# A nanobody interface on a Burkholderiales NYN domain protein

## The starting complex

The starting design is a nanobody (VHH) that sits against a helix and the neighbouring strands and loops of its target, an NYN domain-containing protein from Burkholderiales. All structures and binding effects described here are predictions from modelled interfaces, not measurements.

Target sequence: MNPSSPRVMLLIDADNVSSDVIEQAVQRTMAEHGAIHVRRAYCNAETALKQQAMFKRLSVRPMVNLSAGKNSTDIALAVDAMDLAVAERPDIVVLVSSDSDFAPLVIRLREKGCRVCGIGQQGKTGDETVAVYDSFIDLQHHQSDRAAAAKPAAKRAPRAPRRAKATPAPAVARVPVLPEDVLRILDAVPELGAGGKIELNHAAERLRGAKLLGKSASSPKLFKKYPELFALTPEKTPNKVQYVGPLAS

Starting nanobody: QVQLQESGGGLVQAGGSLRLSCAASGSISRIFVVGWYRQAPGKQRELVAAIDGGRYAHYANSVKGRFTISRDNAANTVYLQMNSLKPEDTAVYYCNVLNQDPDDDDRFYWGQGTQVTVSS

Predicted starting complex, target first:
Amino acid sequence: MNPSSPRVMLLIDADNVSSDVIEQAVQRTMAEHGAIHVRRAYCNAETALKQQAMFKRLSVRPMVNLSAGKNSTDIALAVDAMDLAVAERPDIVVLVSSDSDFAPLVIRLREKGCRVCGIGQQGKTGDETVAVYDSFIDLQHHQSDRAAAAKPAAKRAPRAPRRAKATPAPAVARVPVLPEDVLRILDAVPELGAGGKIELNHAAERLRGAKLLGKSASSPKLFKKYPELFALTPEKTPNKVQYVGPLAS
Amino acid sequence: QVQLQESGGGLVQAGGSLRLSCAASGSISRIFVVGWYRQAPGKQRELVAAIDGGRYAHYANSVKGRFTISRDNAANTVYLQMNSLKPEDTAVYYCNVLNQDPDDDDRFYWGQGTQVTVSS
């Protein structure tokens, strides 16, 4: 009787790795560890729907959580991983991610007695994070498929302040679903979310700084894409804009 | 085990509006993700809009600002409001749903489709 076939969990941050890396990760995990008892991908709605055939073929369960900003899938993965570690008692946890700092999760999973193996994409995971894994493999989208635009490691430095400041714990009522562009506009110009009328030139300046409005693009045209959500006044020669849609959270 | 019924399609002049509905019934534990796809004759099916269980929606570039996806969780119904319609929006529109039912190996469900025809 073989008393210790390893129990393996494969957890994939699917918004941050290519479908080719996901397929390689499943194949390598099967080859190295045998059966995979839990296969989950953490992603937004667009990824879940677009990749549904691949997820079905690979028996990977898509886990779609509320998308409240960047890193929401990282948080969802980490919460689910710890819940599963307690419930499923895996021997091996394989984490597939491109640029997320999962060091705290890896350390905690190892404290729970799991061996934690990492799979990254194109060397985007920092060395300090790689060091906490029991093993780590970087995969390529066939190594030279997309060379030049490798993510700069230095971009991690400003991440935490923006995230931390965006999460007061409000009593959230039903929040209507807003288009992604509108959410980004409200993030870039928070005064709009408060419902006040603001100077159109001020909003335009903020949007250009956030790369949401091109240098030659007309700010009235951007807001007119969503006439049910933004009011421009005066109507003939607008110089103020007001968000008049549902409360954003 | 989940059944989807699309409605609201039809013939409309360019510049007009239609509202598509996708009503879900059957063994629904929770509708988590809903998408609207369309397929024009001779073309591949393409994702038009998607909505998660919260406040975040995705739109194809060709429909941004004209289409709005929304959901009524109490009625298990998802809507696609289509404004400023163009002849290139002519297609069969399909509802695609991810249901959180652990007893169903195929967690994605498709509706039968509803025809939208935009005349110039």

Numbering runs sequentially along each chain, with no antibody scheme. In CDR1, Phe32 and Val33 meet the target's Val64, while framework residues Tyr37 and Leu47 lie against the target helix around Leu49. In CDR2, Asp52 and Tyr56 reach the target's Ser67, and His58 hydrogen-bonds to its Glu46. CDR3 sets Phe108 among the target's Ala48, Leu49, Gln52 and Pro62, and makes polar contacts through Asn96 and Asp106. Each mutant is built on, and compared with, the best design so far, called the incumbent.

## The helix face and its rim

Tyr56Phe + Tyr59Phe + Asn96Glu + Phe108Leu is predicted to weaken binding greatly, and the model cannot place it reliably. In the incumbent, Asn96 hydrogen-bonds to the target's Gln52, Tyr56 rests on its Ser67, and Tyr59 has no consistent partner. A new charge at 96 or a smaller side chain at 108 could disturb the helix contacts, but the effects cannot be separated.

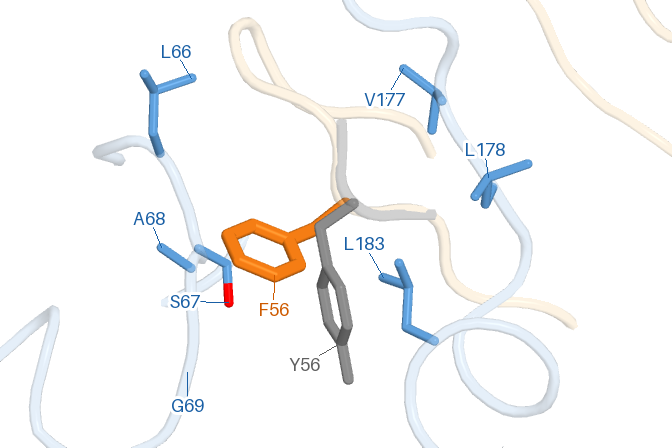
Tyr56Phe overlaid on the earlier pose near target Leu66, Ser67 and Val177, with the old side chain gray, the new one orange and target residues blue. The close-ups each come from a single predicted structure, whose polar contacts are dashed; the text goes by what most predictions agree on, which may be fewer bonds.

His58Glu + Arg107Ala is also far less likely to bind, by the model, and has no dependable pose. Alanine removes a positive charge that lay near the target's Arg61, which might seem helpful. Glutamate, however, replaces the histidine bonded to the target's Glu46, and repulsion between the two acids is a plausible cost.

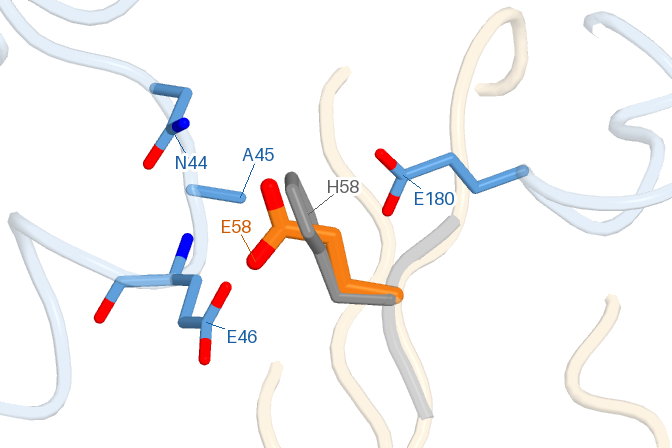
His58Glu overlaid on the earlier pose, with target Asn44, Ala45 and Glu46.

Tyr56His + Asn96Arg comes out far behind in the prediction, with no trustworthy placement. Histidine offers a smaller ring to the target's Ser67, and arginine puts a long, charged chain where a compact amide met the target's Gln52. Either charge at 96 has now accompanied a large loss, though never alone.

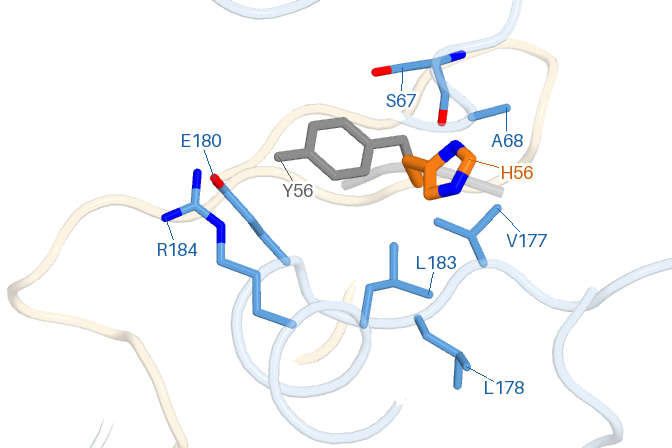
Tyr56His overlaid on the earlier pose, with target Ser67, Ala68 and Val177.

Val33Ala is predicted to strengthen binding and becomes the incumbent. Valine touched the target's Ala45, Leu49 and Val64; alanine retains Ala45 and Leu49, and the pose shifts. Since losing a contact does not itself explain a gain, the smaller side chain may let the nanobody settle more comfortably against the helix.

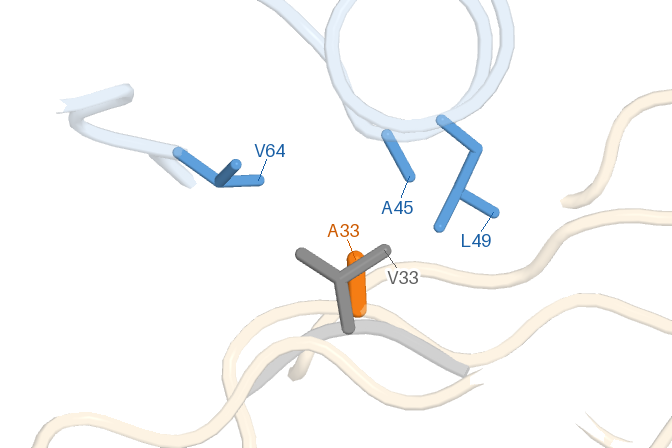
Val33Ala with target Ala45, Leu49 and Val64.

His58Ile is a much poorer predicted binder, for which no reliable pose emerges. Histidine both lay against the target's Glu46 and hydrogen-bonded to it. Isoleucine is branched and wholly nonpolar, so this single mutation suggests that the site prefers a flat ring with a polar group.

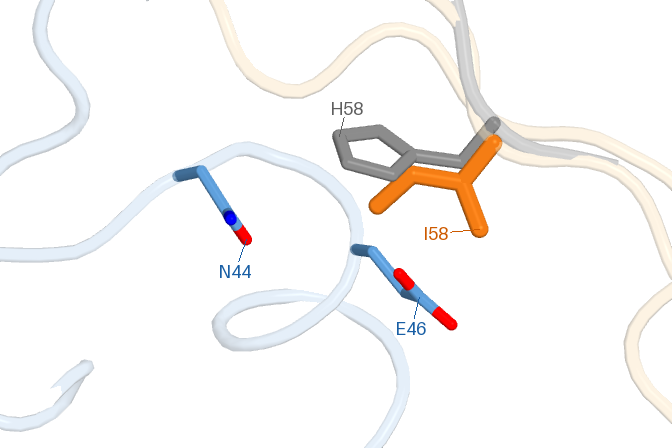
His58Ile overlaid on the earlier pose, with target Asn44 and Glu46.

Gly35Asp + Ala50Tyr + Asp52Phe + Tyr56Met is expected to be a far weaker binder and cannot be positioned with confidence. The binder's Gly35 and Ala50 only graze the target's Leu49, Asp52 skirts its Asn65 and Leu66, and Tyr56 lies on its Ser67. Three of these positions gain bulk, so crowding is possible, as is a penalty for burying the new aspartate.

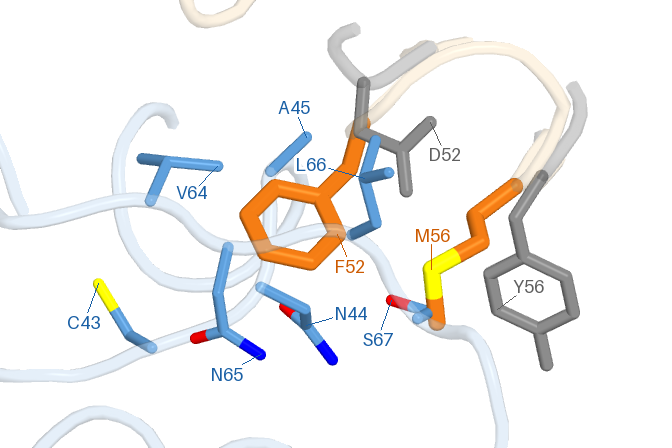
Asp52Phe and Tyr56Met overlaid on the earlier pose, with target Ala45, Asn65, Leu66 and Ser67.

With His58Tyr + Phe108Tyr, the design comes out ahead in the prediction, and both mutations are carried forward. The pose shifts, and Tyr58 lies against the target's Glu46 without histidine's hydrogen bond. Tyr108 keeps the packing on the target's Leu49, Gln52 and Pro62 and adds a hydrogen bond to the backbone of its Ala48, as a hydroxyl allows. The binder's Gln100 also reaches target Val64. The gain belongs to the pair, but that particular histidine bond is evidently dispensable.

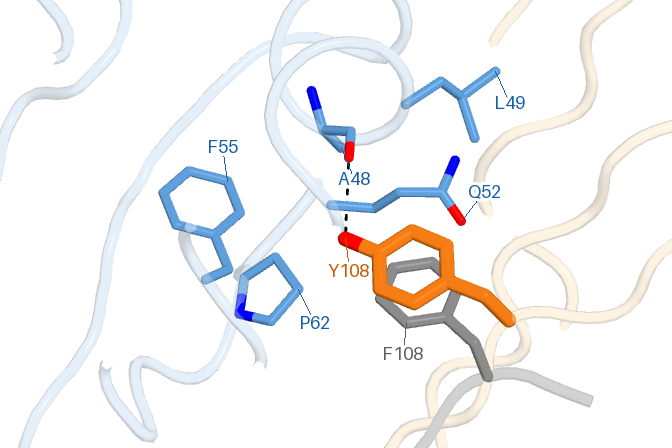
Phe108Tyr with target Ala48, Leu49, Gln52 and Pro62.

## The strand and the basic residues

Phe32Leu + Asp106Gln is a better predicted binder and takes over as incumbent. Leucine preserves the nonpolar contact with the target's Val64. Asp106, originally paired with the target's Lys56, has by now moved to its Arg61. Glutamine gives up that salt bridge but still rests on Arg61 and hydrogen-bonds to the backbone of target Pro62. The binder's Asp104 takes up the bridge, while Gln100 leaves Val64. The loop thus appears to add a backbone bond without sacrificing charge pairing.

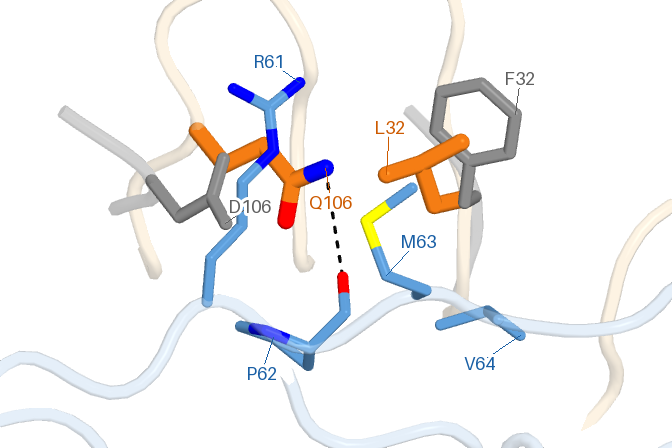
Asp106Gln and Phe32Leu with target Arg61, Pro62 and Val64, the old binder overlaid on the new pose.

Ile51Ser + Arg55Thr + Asp103Glu + Arg107Asp is more likely to bind, by the model, and all four mutations are kept. Arg107 only brushed the target's Glu199, whereas Asp107 forms a salt bridge with its Lys56. Glu103 loses the bridge that Asp103 made to target Lys240, Ser51 and Thr55 make only marginal contact, and Tyr37 gains packing on target Leu49. An acid facing Lys56 is the most evident benefit, although no mutant isolates it.

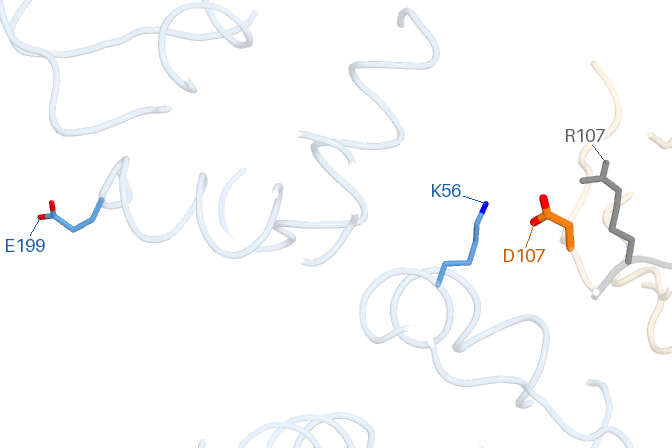
Arg107Asp with target Lys56 and Glu199.

## The loop around target Ser67 and the adjoining helix

Tyr56Met leaves predicted binding essentially unchanged, so the incumbent stays. Tyr56 now hydrogen-bonds to the target's Asn44 and Glu46 and lies across its Asn44, Ala45 and Ser67, whereas methionine holds no lasting contact. The contacts do not explain this tolerance, which warns that a well-connected residue need not be an essential one.

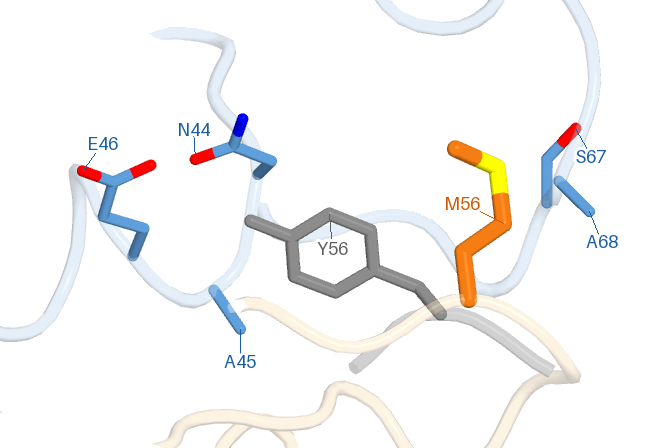
Tyr56Met with target Asn44, Ala45, Glu46 and Ser67.

Asp52Asn + Tyr108Trp is predicted to weaken binding sharply, leaving no credible pose. In the incumbent, Asp52 rests on the target's Leu66 and hydrogen-bonds to the backbone of its Ser67, while Tyr108 bonds to the backbone of target Ala48. Asparagine removes a charge, and tryptophan trades the hydroxyl for a larger ring system. Although both look conservative, either could spoil a precise fit.

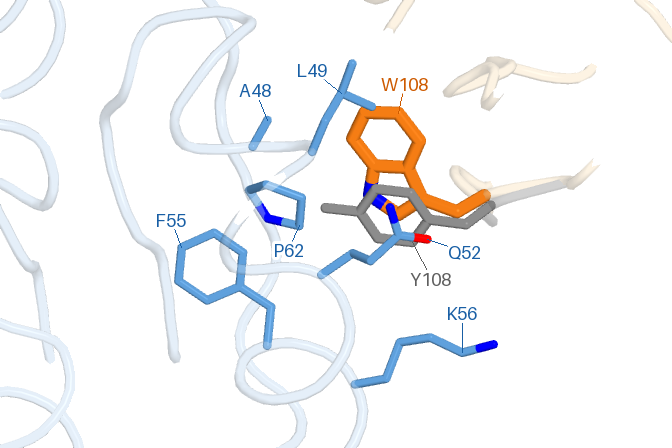
Tyr108Trp overlaid on the earlier pose, with target Ala48, Leu49, Gln52 and Lys56.

Arg30Asp comes out level in the prediction and is not adopted. Arginine only skimmed the target's Leu66, and aspartate has no regular partner, though Tyr37 loses its packing on target Leu49. Indifference to charge reversal suggests that this CDR1 position is peripheral.

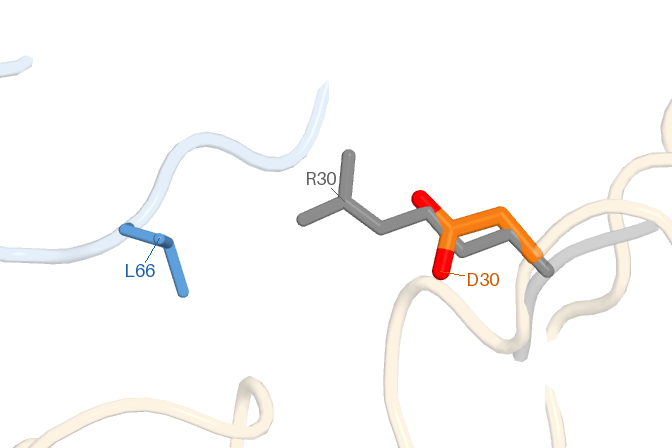
Arg30Asp with target Leu66.

Ala50Pro + Gly54Lys + Tyr56Phe + Asp104Ser is expected to be a weaker binder and is set aside. The pose shifts: Pro50 meets the target's Glu46 instead of Ala45, and Phe56 moves to its Arg174. Lys54 grazes target Val177, Thr55 bonds to that residue's backbone, and Arg19 pairs with target Glu180 while approaching the like-charged Arg184. Ser104 keeps a backbone hydrogen bond to target Arg61 but cannot form the salt bridge. Asp52 loses its bond to target Ser67, and Tyr37 and Leu47 lose packing on the helix. The new contacts apparently fail to repay these losses.

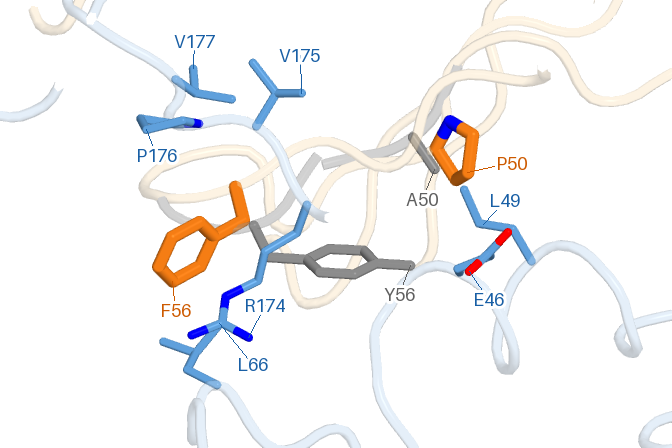
Tyr56Phe and Ala50Pro with target Glu46, Leu49, Arg174 and Val177, the old binder overlaid on the new pose.

Gly35Leu + Thr55Asn falls far behind in the prediction, without a convincing pose. Gly35 sits just beside the target's Leu49, and Thr55 lightly touches its Ser67. Leucine, like aspartate earlier, may find no room at 35, though both came with other mutations.

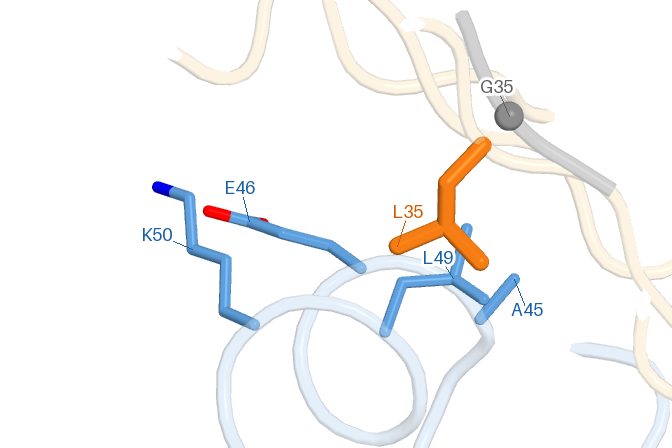
Gly35Leu overlaid on the earlier pose, with target Ala45, Glu46, Leu49 and Lys50.

Asp52Gln makes a far poorer predicted binder, which adopts a different pose. The glutamine abandons the target's Leu66 and Ser67, lying instead against its Val177 and Leu183 and bonding to the backbone of its Leu178. This single mutation suggests that a short carboxylate suits the Ser67 backbone, consistent with the losses in mutants carrying phenylalanine or asparagine here.

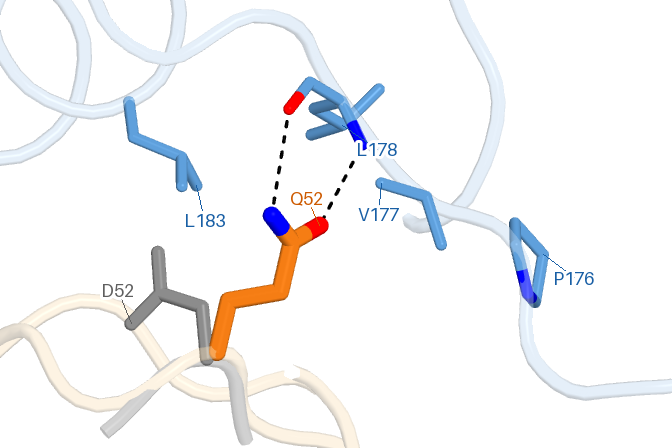
Asp52Gln with target Val177, Leu178 and Leu183, the old binder overlaid on the new pose.

Tyr56Asn is about as likely to bind as the incumbent, by the model, and does not replace it. Asparagine gives up the hydrogen bonds to the target's Asn44 and Glu46 and only brushes its Ser67, while Tyr37 loses packing on target Leu49. As with methionine, the ring seems optional in this background, so earlier losses involving position 56 may stem from the accompanying mutations.

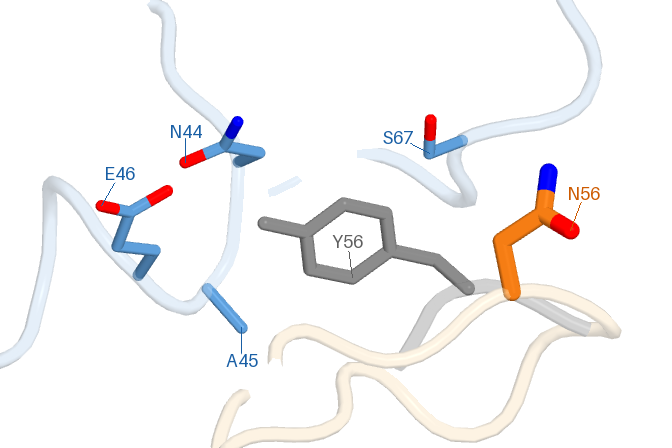
Tyr56Asn with target Asn44, Ala45, Glu46 and Ser67.

## The interface as a whole

The best design carries Phe32Leu + Val33Ala + Ile51Ser + His58Tyr + Arg55Thr + Asp103Glu + Asp106Gln + Arg107Asp + Phe108Tyr. It is expected to be a much stronger binder than the start, and its interface is modelled with confidence.

Final nanobody: QVQLQESGGGLVQAGGSLRLSCAASGSISRILAVGWYRQAPGKQRELVAASDGGTYAYYANSVKGRFTISRDNAANTVYLQMNSLKPEDTAVYYCNVLNQDPEDDQDYYWGQGTQVTVSS

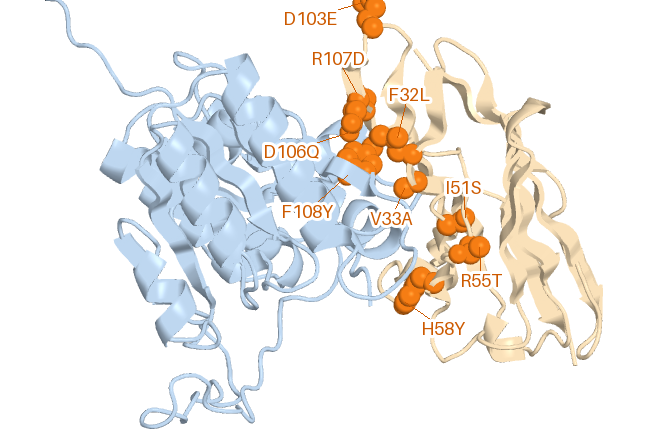
The final complex, with the target pale blue, the binder pale orange and side chains that differ from the start as orange spheres.

The predictions favor a close, largely nonpolar fit around the target's Ala45 and Leu49, with small binder residues at 33, 35 and 50, flanked by Tyr37 and Leu47. They favor tyrosine at 58, against the target's Glu46 and hydrogen-bonded to its Lys50, and at 108, bonded to the backbone of its Ala48. The binder's Asn96 and Trp110 hydrogen-bond to target Gln52, while leucines at 32 and 98 cover target Val64 and Pro62.

The preferred design also places acids at 104 and 107, facing the target's Arg61 and Lys56, a neutral glutamine at 106, and aspartate at 52 for the target's Ser67 backbone. Positions 30 and 56 tolerate the single mutations tried. The clearest things to avoid are isoleucine at 58 and glutamine at 52. On the less direct evidence of combined mutations, the predictions also disfavor an acid at 58, charge at 96, bulk at 35 or 50, and leucine or tryptophan at 108.